# Changing an antibody Fv against an Lrp/AsnC family regulator

The target is an Lrp/AsnC family transcriptional regulator from Paracoccaceae.

Target sequence: MSHCVFVQLRCRPGTAYRVADAIALKEIHSEMYSTSGEYDLLLKLYIPDDADIGRYINEELLDVPEIERSLTTLTFRTF

Starting Fv, numbered sequentially along each chain: VH: EVQLQQSGTVLARPGASVKMSCEASGYTFTNYIIHWVKQRPGQGLEWIGAIIHSSGVTSYIQKFKGKAKLTAVTSTTSVYMELSSLTNEDSAVYYCTLNQKRDKDSYWGQGTLVTVSA VL: EIVLTQSPVTLSVTPGDSVSLSCRASRDILFRLHWFQQTSHESPRLLIKYADLRLSGIPSRFSGSGSGTDFTLSINSVETEDFGMYFCQQVFISSKTFGGGTKLEIK

Folding the sequences together gives this model.
Amino acid sequence: MSHCVFVQLRCRPGTAYRVADAIALKEIHSEMYSTSGEYDLLLKLYIPDDADIGRYINEELLDVPEIERSLTTLTFRTF
Amino acid sequence: EVQLQQSGTVLARPGASVKMSCEASGYTFTNYIIHWVKQRPGQGLEWIGAIIHSSGVTSYIQKFKGKAKLTAVTSTTSVYMELSSLTNEDSAVYYCTLNQKRDKDSYWGQGTLVTVSA
Amino acid sequence: EIVLTQSPVTLSVTPGDSVSLSCRASRDILFRLHWFQQTSHESPRLLIKYADLRLSGIPSRFSGSGSGTDFTLSINSVETEDFGMYFCQQVFISSKTFGGGTKLEIK
């Protein structure tokens, strides 16, 4: 069973597409979009229920230096 | 018709560096990912890292950070891997392979044999 | 860190036999597993992506199944060109670890 998680990333100005490329090489996301507003990228991930979500995100996703801020949104229920 | 052509066999001494190439032909996409894989004689496969040809953005497994350096020349279809501070542990066949996340096609180079000996 | 354990290490069969190769992950990796074949002294080739998606040009006698921690590559009616090494690879974390391989050999 898996848990759906969304992550928004704010990148150093001018680096969003290079960050997107770095994440694309990881191939761990279900979907990734560039976005307007306070954040530059929106990612959708599926993580196993028995995994440490915070550790997985920090170790596998947030190791890209140009990421300045992240916001992780846990989901509770699909309708 | 897509082919990945790799550079020839390298004989090197411990402590040296080697740079090998992988050239794609027949490939018409502008933004492709080249993965690199190591295979020591009689051993399994080991993923080294990957590069996006158009942007030069790279990713490496921790073991190969500082050992391997991937580069691309955007005016050509070539990518390169440089191995530094060679030891006999680096003696292996090195493959480049082209495969994208949602592709149903996969292409492999013929491999580059690196032999490190004193 | 994810360890992939392939079994058996060696499988001896006669052409025409149907076989199953196992890959077990040390933790839940969802469906994020690939299968590769390496025959003779050739480069590996990708057979199956994401547990069950057969690539273009791969014969239908190859199929993949499983999710979570237990994965199977099935070969229905082995042909002489199928003998060689088979590897699984996880694509759940960035290390992209391979299993140790299963050798499929003629009995």
């Amino acid at each position: 069973m898996s848990h759906c998680v969304f992550v928004q990333l704010r990148c150093r100005p001018g680096t969003a597409y290079r960050v997107a490329d770095a994440i694309a090489l990881k191939e761990i996301h279900s979907e990734m979009y560039s976005t307007s507003g306070e954040y530059d990228l929106l990612l959708k991930l599926y993580i196993p229920d028995d995994a440490d979500i915070g550790r997985y995100i920090n170790e596998e996703l947030l190791d890209v230096p140009e990421i300045e801020r992240s916001l992780t949104t846990l989901t509770f229920r699909t309708f | 018709e897509v082919q990945l052509q790799q550079s020839g066999t390298v004989l090197a001494r411990p402590g040296a560096s080697v740079k090998m190439s992988c050239e794609a032909s027949g490939y018409t996409f502008t933004n492709y990912i080249i993965h690199w894989v190591k295979q020591r004689p009689g051993q399994g496969l080991e993923w080294i890292g990957a590069i996006i040809h158009s942007s030069g953005v790279t990713s490496y497994i921790q073991k190969f950070k500082g050992k391997a350096k991937l580069t691309a020349v955007t005016s050509t279809t070539s990518v390169y891997m440089e191995l530094s501070s060679l030891t006999n542990e680096d003696s292996a066949v090195y493959y480049c392979t082209l495969n994208q996340k949602r592709d149903k096609d996969s292409y492999w180079g013929q491999g580059t044999l690196v032999t490190v000996s004193a | 860190e994810i360890v992939l354990t392939q079994s058996p290490v060696t499988l001896s069969v006669t052409p025409g036999d149907s076989v199953s190769l196992s890959c077990r992950a040390s933790r839940d990796i969802l469906f994020r597993l690939h299968w590769f074949q390496q025959t003779s002294h050739e480069s590996p080739r990708l057979l199956i992506k994401y547990a069950d998606l057969r690539l273009s040009g791969i014969p239908s006698r190859f199929s993949g199944s499983g999710s979570g921690t237990d994965f199977t590559l099935s070969i229905n009616s082995v042909e002489t060109e199928d003998f060689g090494m088979y590897f699984c690879q996880q694509v759940f974390i960035s290390s992209k670890t391979f299993g140790g391989g299963t050798k499929l050999e003629i009995k």

All structures and changes in binding described here are computational predictions, not measurements.

## Candidate 1

H:I52Y/H:S59D/L:F92N ranks worse than the parent sequence (H: and L: mark the binder's heavy and light chains; unprefixed residues are the target's). In CDR-H2, H:I52 and H:S59 both rest against L25 on a target helix. The tyrosine trades L25 for A24, and the aspartate only grazes L25. In CDR-L3, L:N92 keeps a backbone hydrogen bond to Y56 but lacks the phenylalanine's packing against P48 and Y56. Reduced nonpolar contact at both sites is a likely cost.

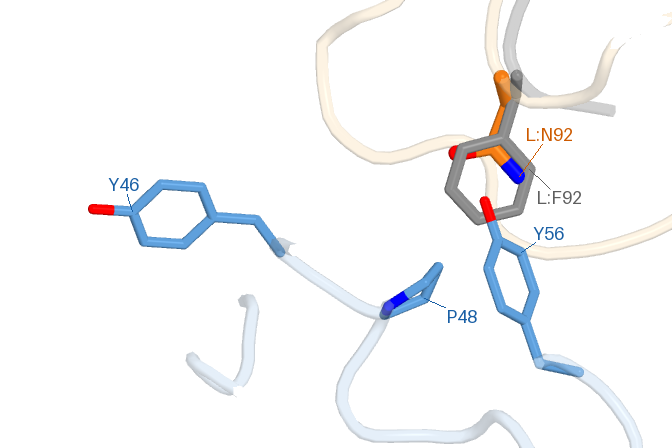
L:F92N near Y46, P48 and Y56, with the old side chain gray, the new one orange and target residues blue. Throughout, dashed lines are the polar contacts of just the one model drawn; some don't hold up in repeat predictions, and the text doesn't count them.

## Candidate 2

With H:I52D/L:D28E/L:V91L, predicted affinity decreases sharply. No reliable pose emerges, so the new contacts are unknown. In the parent sequence, H:I52 lies against D21 and L25, L:D28 sits by P48 and the like-charged D50, and L:V91 skims E27. An aspartate at H:52 could repel D21, although the other changes may also contribute.

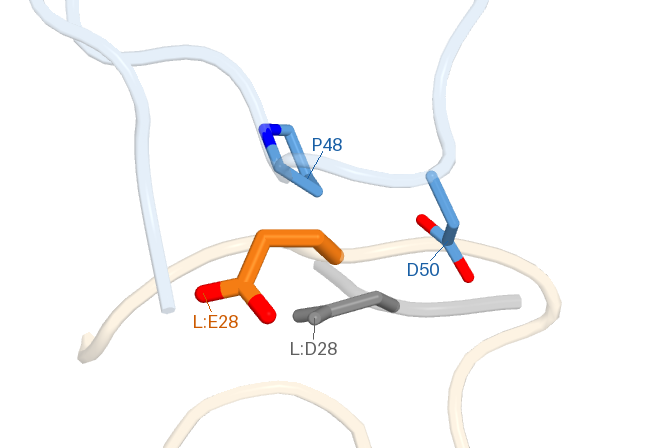
L:D28E with P48 and D50, the candidate superimposed on the parent's pose.

## Candidate 3

H:T58S/H:K101Y/L:F92Y scores below the parent sequence. H:58 remains marginal to L25, and L:Y92 preserves the phenylalanine's contacts with P48 and Y56. The clearest loss is in CDR-H3, where H:K101 donates a hydrogen bond to the backbone of H29 and tyrosine finds no stable contact. A flexible amine may reach this target loop more easily than a ring does.

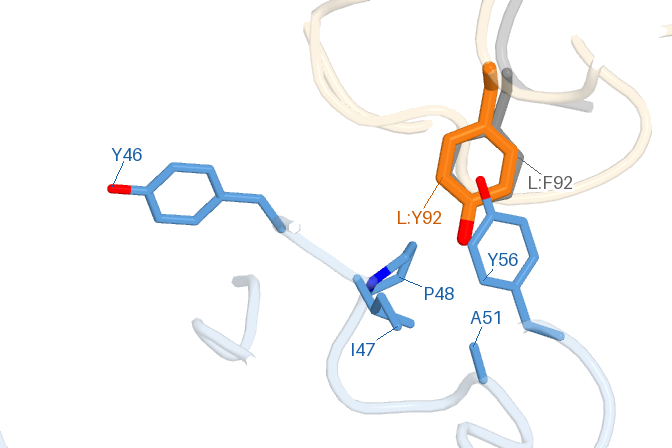
L:F92Y beside Y46, I47, P48, A51 and Y56.

## Candidate 4

H:V57Q/H:K101N/L:F92E is predicted to impair binding. The pose shifts, and H:Q57 retains the valine's contact with D21 but not A22. The short H:N101 loses the hydrogen bond to H29. L:E92 gives up aromatic packing on P48 and Y56 and brings a negative charge close to E60, a probable source of repulsion.

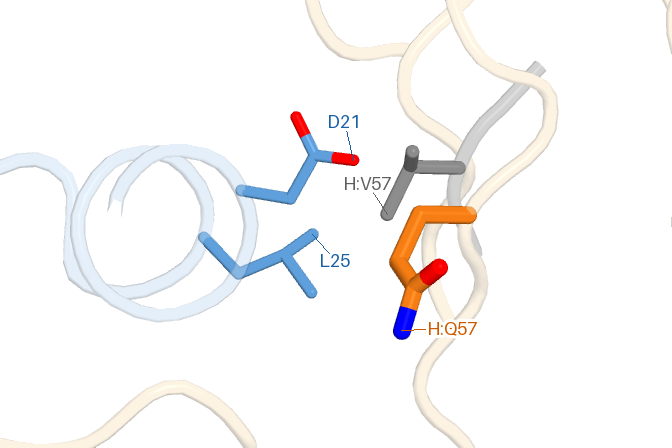
H:V57Q with D21 and L25, the parent superimposed on the new pose.

## Candidate 5

The changes H:R102K/L:D28Y/L:S94R are computed to be unfavorable. Neither residue at H:102 engages the target steadily, while L:Y28 loses the aspartate's contact with P48. In CDR-L3, L:S94 hydrogen-bonds to E60 through both backbone and side chain. Arginine exchanges these bonds for a salt bridge with D63, but also approaches the positive K26, which may offset the gain.

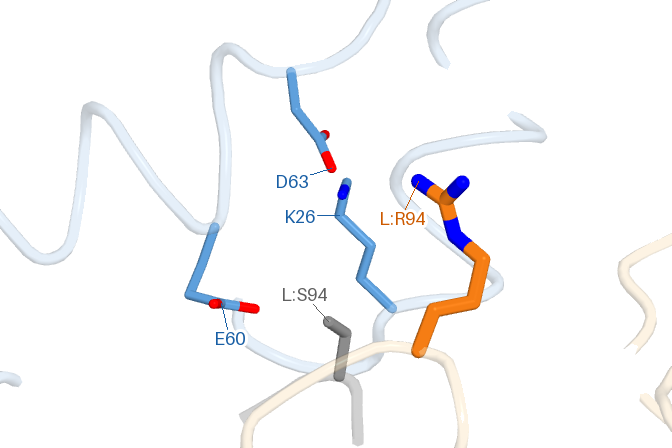
L:S94R among K26, E60 and D63.

## Candidate 6

H:I33V/H:I52L/H:V57L ranks about level with the parent sequence, which is retained. H:V33 in CDR-H1 keeps L25 and adds E27, H:L52 keeps D21 but loses L25, and H:L57 still meets D21 and A22. Elsewhere, H:H35 gains a hydrogen bond to E27 while H:S55 and H:K101 lose theirs. This helical surface appears to tolerate exchanges among aliphatic side chains.

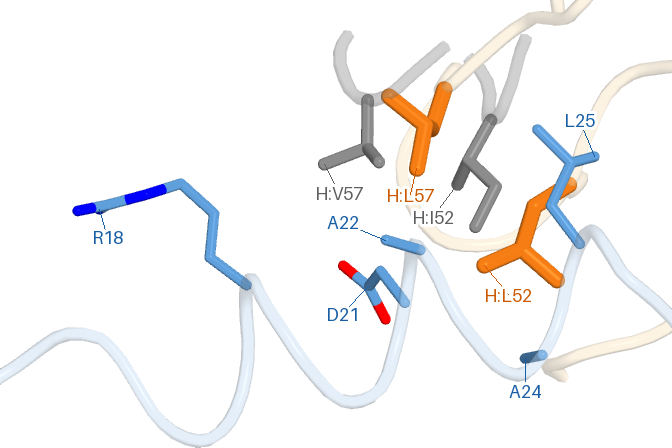
H:V57L and H:I52L facing R18, D21, A22, A24 and L25.

## Candidate 7

L:L30F/L:R32K/L:D52K ranks far better and becomes the parent sequence. The binder settles into a different pose. In CDR-L1, L:L30 lies against S2, Y46 and P48, whereas L:F30 lies along the helix bearing R55, Y56 and E59. L:K32 exchanges the arginine's hydrogen bonds to the E27 and I28 backbone for packing and a hydrogen bond with Y56, plus a salt bridge with E60. In CDR-L2, where the aspartate has no steady partner, L:K52 pairs with D50.

Unchanged residues also contribute in this pose. L:F31 packs against I47, P48, A51 and Y56, L:R27 pairs with E59, and L:D28 pairs with R55. Aromatic packing bordered by complementary charges plausibly explains the gain, but no single change can be credited.

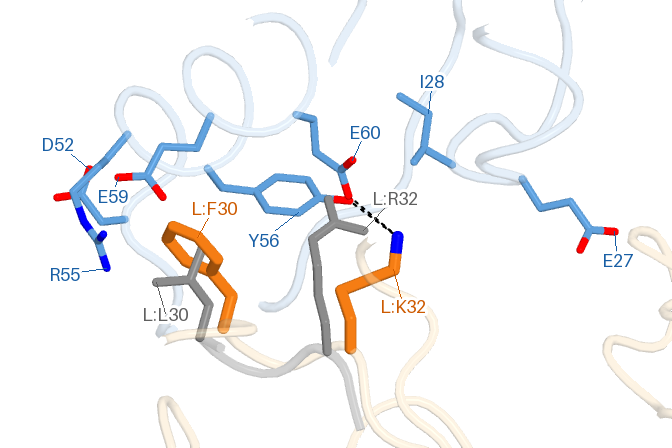
L:R32K and L:L30F with E27, I28, D52, R55, Y56, E59 and E60, the previous parent superimposed on the new pose.

## Candidate 8

H:S55K/H:N99K/L:F30Y scores far below the parent sequence. H:K55 reaches D21, which serine only brushes, but forms no salt bridge. In CDR-H3, H:K99 loses the asparagine's hydrogen bond to E27, so an opposite charge nearby does not guarantee pairing. L:Y30 leaves R55, Y56 and E59 for P48, D50 and A51, suggesting that the added hydroxyl fits poorly at the helix.

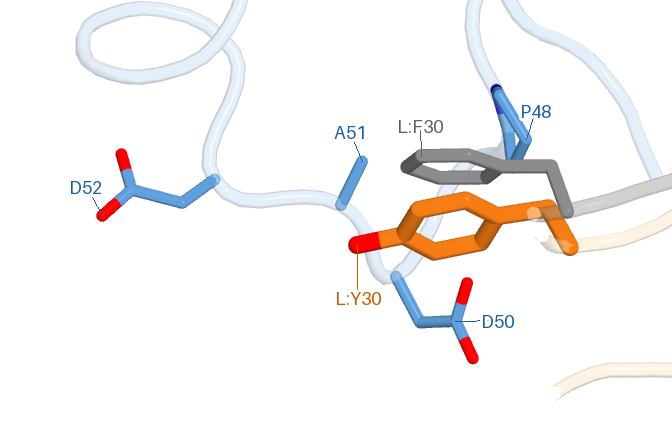
L:F30Y near P48, D50, A51 and D52, the parent superimposed on the new pose.

## Candidate 9

Predicted affinity decreases greatly with L:F30Y/L:F31I/L:K52G. L:Y30 again leaves the helix, this time for S2 and Y46. L:I31 holds none of the phenylalanine's contacts from I47 to Y56, and L:G52 has no side chain to pair with D50. The pose shifts and recovers several contacts of the starting design, as though the replaced residues help hold the newer arrangement in place.

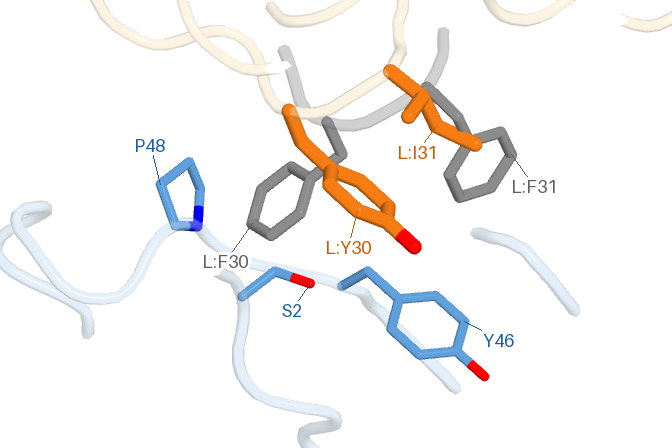
L:F30Y and L:F31I with S2, Y46 and P48, the parent superimposed on the new pose.

## Candidate 10

H:I33L/H:K101S/L:F92E is computed to be strongly unfavorable. H:L33 keeps L25 and E27 but loses A24, and H:S101 seems too short to reproduce the lysine's packing on H29 and S30. L:E92 replaces a ring lying against Y56, E59 and E60 with a charge that probably repels E60. The nearby salt bridges from L:R27 and L:K32 also disappear.

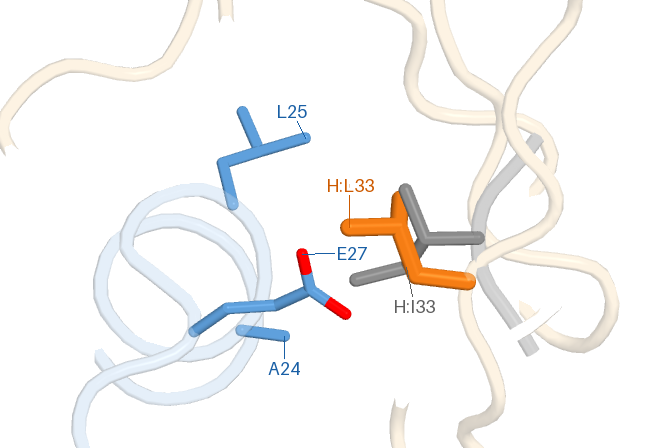
H:I33L against A24, L25 and E27.

## Candidate 11

H:I52N/L:F31W/L:K32F ranks much worse. The polar H:N52 loses D21 and L25 and barely reaches A24. L:W31 retains the phenylalanine's partners. L:F32 packs against I28 and Y56, but can supply neither the hydrogen bond to Y56 nor the salt bridge with E60. The losses at H:52 and L:32 are the likelier causes.

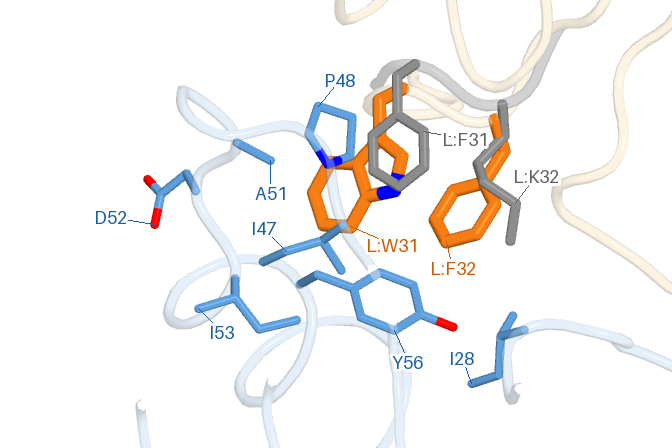
L:F31W and L:K32F among I28, I47, P48, A51, D52, I53 and Y56.

## Candidate 12

H:I52F/L:D28S/L:K52R is predicted to impair binding severely. The complex cannot be placed with confidence, so any explanation rests on the parent's contacts. Serine removes the charge that pairs L:D28 with R55, phenylalanine may be too bulky against D21 and L25, and arginine may not reproduce the geometry of L:K52 at D50.

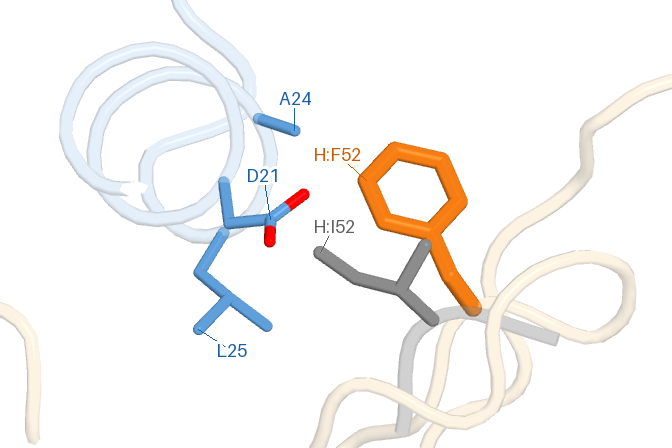
H:I52F with D21, A24 and L25, the candidate superimposed on the parent's pose.

## Candidate 13

L:R27Y/L:F31W/L:K32H scores below the parent sequence. Tyrosine removes the salt bridge from L:27 to E59, while L:W31 again keeps the same partners. L:H32 packs and hydrogen-bonds with Y56 but, being shorter than lysine and mostly neutral, does not pair with E60. L:K52 also loses D50. Together these losses suggest that packing alone does not satisfy this acidic surface.

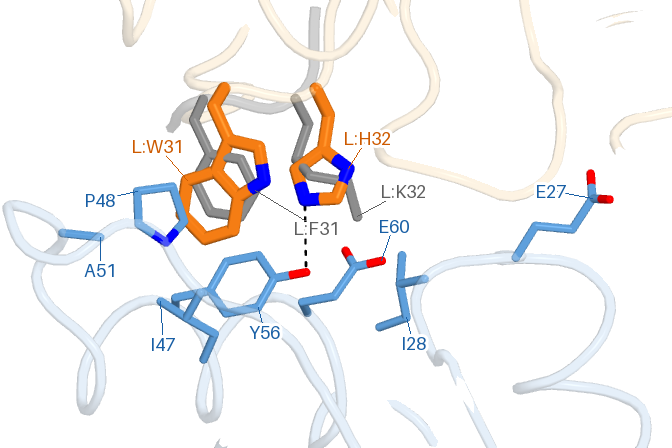
L:F31W and L:K32H with E27, I28, I47, P48, A51, Y56 and E60.

## Candidate 14

Predicted affinity decreases with H:S55T/L:Y50K/L:S94Y. H:T55 stays at the fringe of D21, and L:Y94 meets L25 as the serine does. In CDR-L2, L:K50 replaces a glancing contact with E27 by a hydrogen bond to the Y46 backbone. H:S59 loses its packing on L25, but the contacts offer no clear explanation for the result.

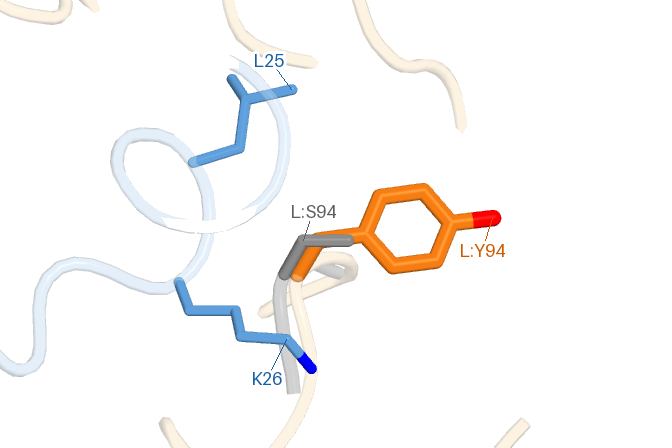
L:S94Y beside L25 and K26.

## Candidate 15

H:Y32R/L:D28E/L:Y50F is predicted to improve binding and is carried forward as the parent sequence. L:E28 keeps the salt bridge with R55 and, with its extra methylene, also packs against that residue. Neither H:R32 nor L:F50 contacts the target steadily, although H:R102 now rests on Y46. The glutamate is a plausible contributor but is not tested alone. It also appears in candidate 2, with different companion changes and a parent in which L:28 lies near D50.

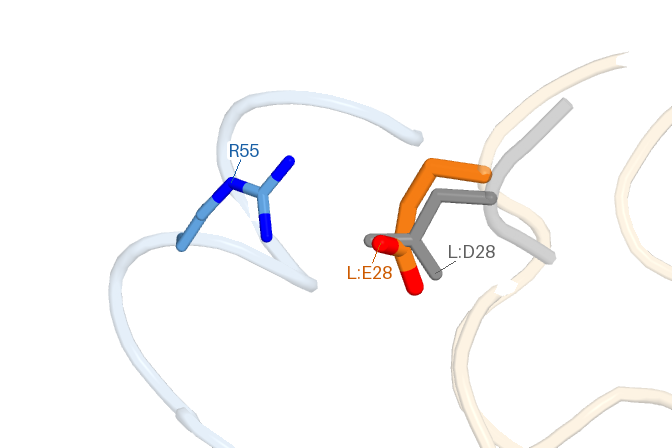
L:D28E next to R55.

## Candidate 16

H:R102E/H:D103T/L:F92L ranks worse than the new parent sequence. H:E102 loses the arginine's contact with Y46, and H:103 has no steady partner before or after. L:L92 keeps E60 but no longer covers Y56 and E59, and the salt bridge from L:K32 to E60 is lost. Leucine may be too small to span the helical surface that phenylalanine covers.

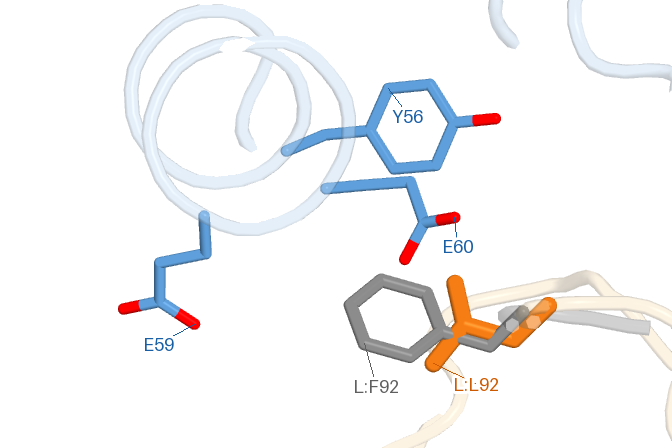
L:F92L facing Y56, E59 and E60.

## Candidate 17

The combination H:S59L/L:E28Y/L:F31Y is computed to be unfavorable. Despite its size, H:L59 makes less contact with L25 than serine does. L:Y28 still packs against R55 but cannot form the salt bridge. L:Y31 gains a hydrogen bond to Y56 while losing I47, and L:F92 slips off Y56. The new hydrogen bond apparently does not repay the lost charge pairing and packing.

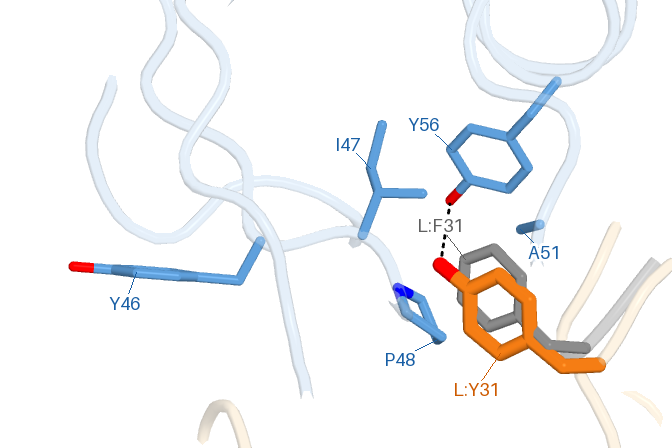
L:F31Y among Y46, I47, P48, A51 and Y56.

## Candidate 18

H:R102D/L:F31Y/L:F92D scores well below the parent sequence, a large drop. H:D102 loses Y46 and only skims S30. L:Y31 hydrogen-bonds to Y56 and the Y46 backbone but gives up I47 and A51. L:D92 abandons the helix packing and, like glutamate before it, probably repels E60. The polar contacts of H:N99 with E27, H:K101 with H29 and L:E28 with R55 vanish as well.

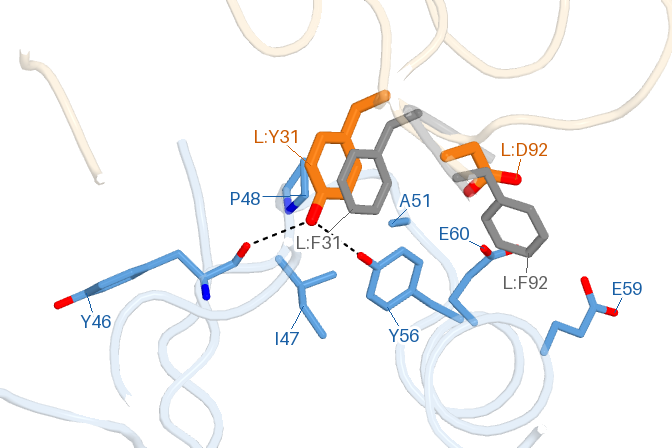
L:F31Y and L:F92D with Y46, I47, P48, A51, Y56, E59 and E60.

## What the target wants from a binder

Candidate 15 is the best design overall, combining L:L30F/L:R32K/L:D52K with H:Y32R/L:D28E/L:Y50F. It ranks far better than the start, and its interface is predicted with confidence.

Final sequence: VH: EVQLQQSGTVLARPGASVKMSCEASGYTFTNRIIHWVKQRPGQGLEWIGAIIHSSGVTSYIQKFKGKAKLTAVTSTTSVYMELSSLTNEDSAVYYCTLNQKRDKDSYWGQGTLVTVSA VL: EIVLTQSPVTLSVTPGDSVSLSCRASREIFFKLHWFQQTSHESPRLLIKFAKLRLSGIPSRFSGSGSGTDFTLSINSVETEDFGMYFCQQVFISSKTFGGGTKLEIK

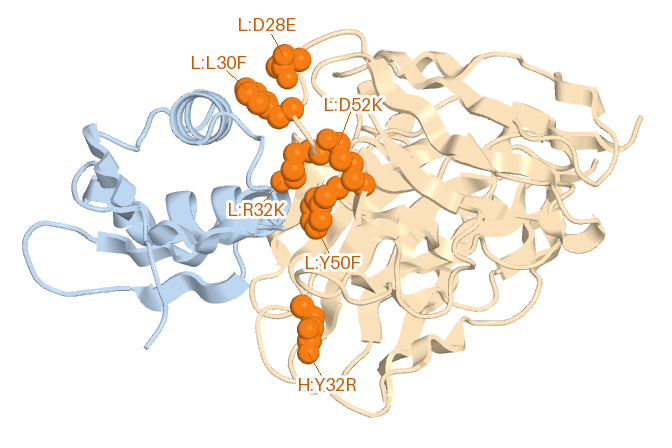
The final complex, with the target pale blue, the binder pale orange and side chains that differ from the start as orange spheres.

Since every candidate combines several changes, preferences at individual positions are inferences. The predictions favor phenylalanines at L:30, L:31 and L:92, surrounding Y56 and covering its helix and the I47–P48 strand. Around them, they favor matched charges: L:R27 for E59, L:K32 for E60, L:K52 for D50 and an acidic L:28, here glutamate, for R55.

On the heavy chain, the predictions favor aliphatic residues at H:33, H:52 and H:57 against the D21–L25 helix. H:H35 and H:N99 provide hydrogen bonds to E27, and the long, basic H:K101 and H:R102 reach the H29 backbone and Y46, respectively. L:K96 adds hydrogen bonds to the backbone of L25 and K26.

The predictions argue against acidic residues at L:92 or H:102, aromatic or polar replacements at H:52, tyrosine at L:30 or L:31, and changes that remove the light chain's salt bridges.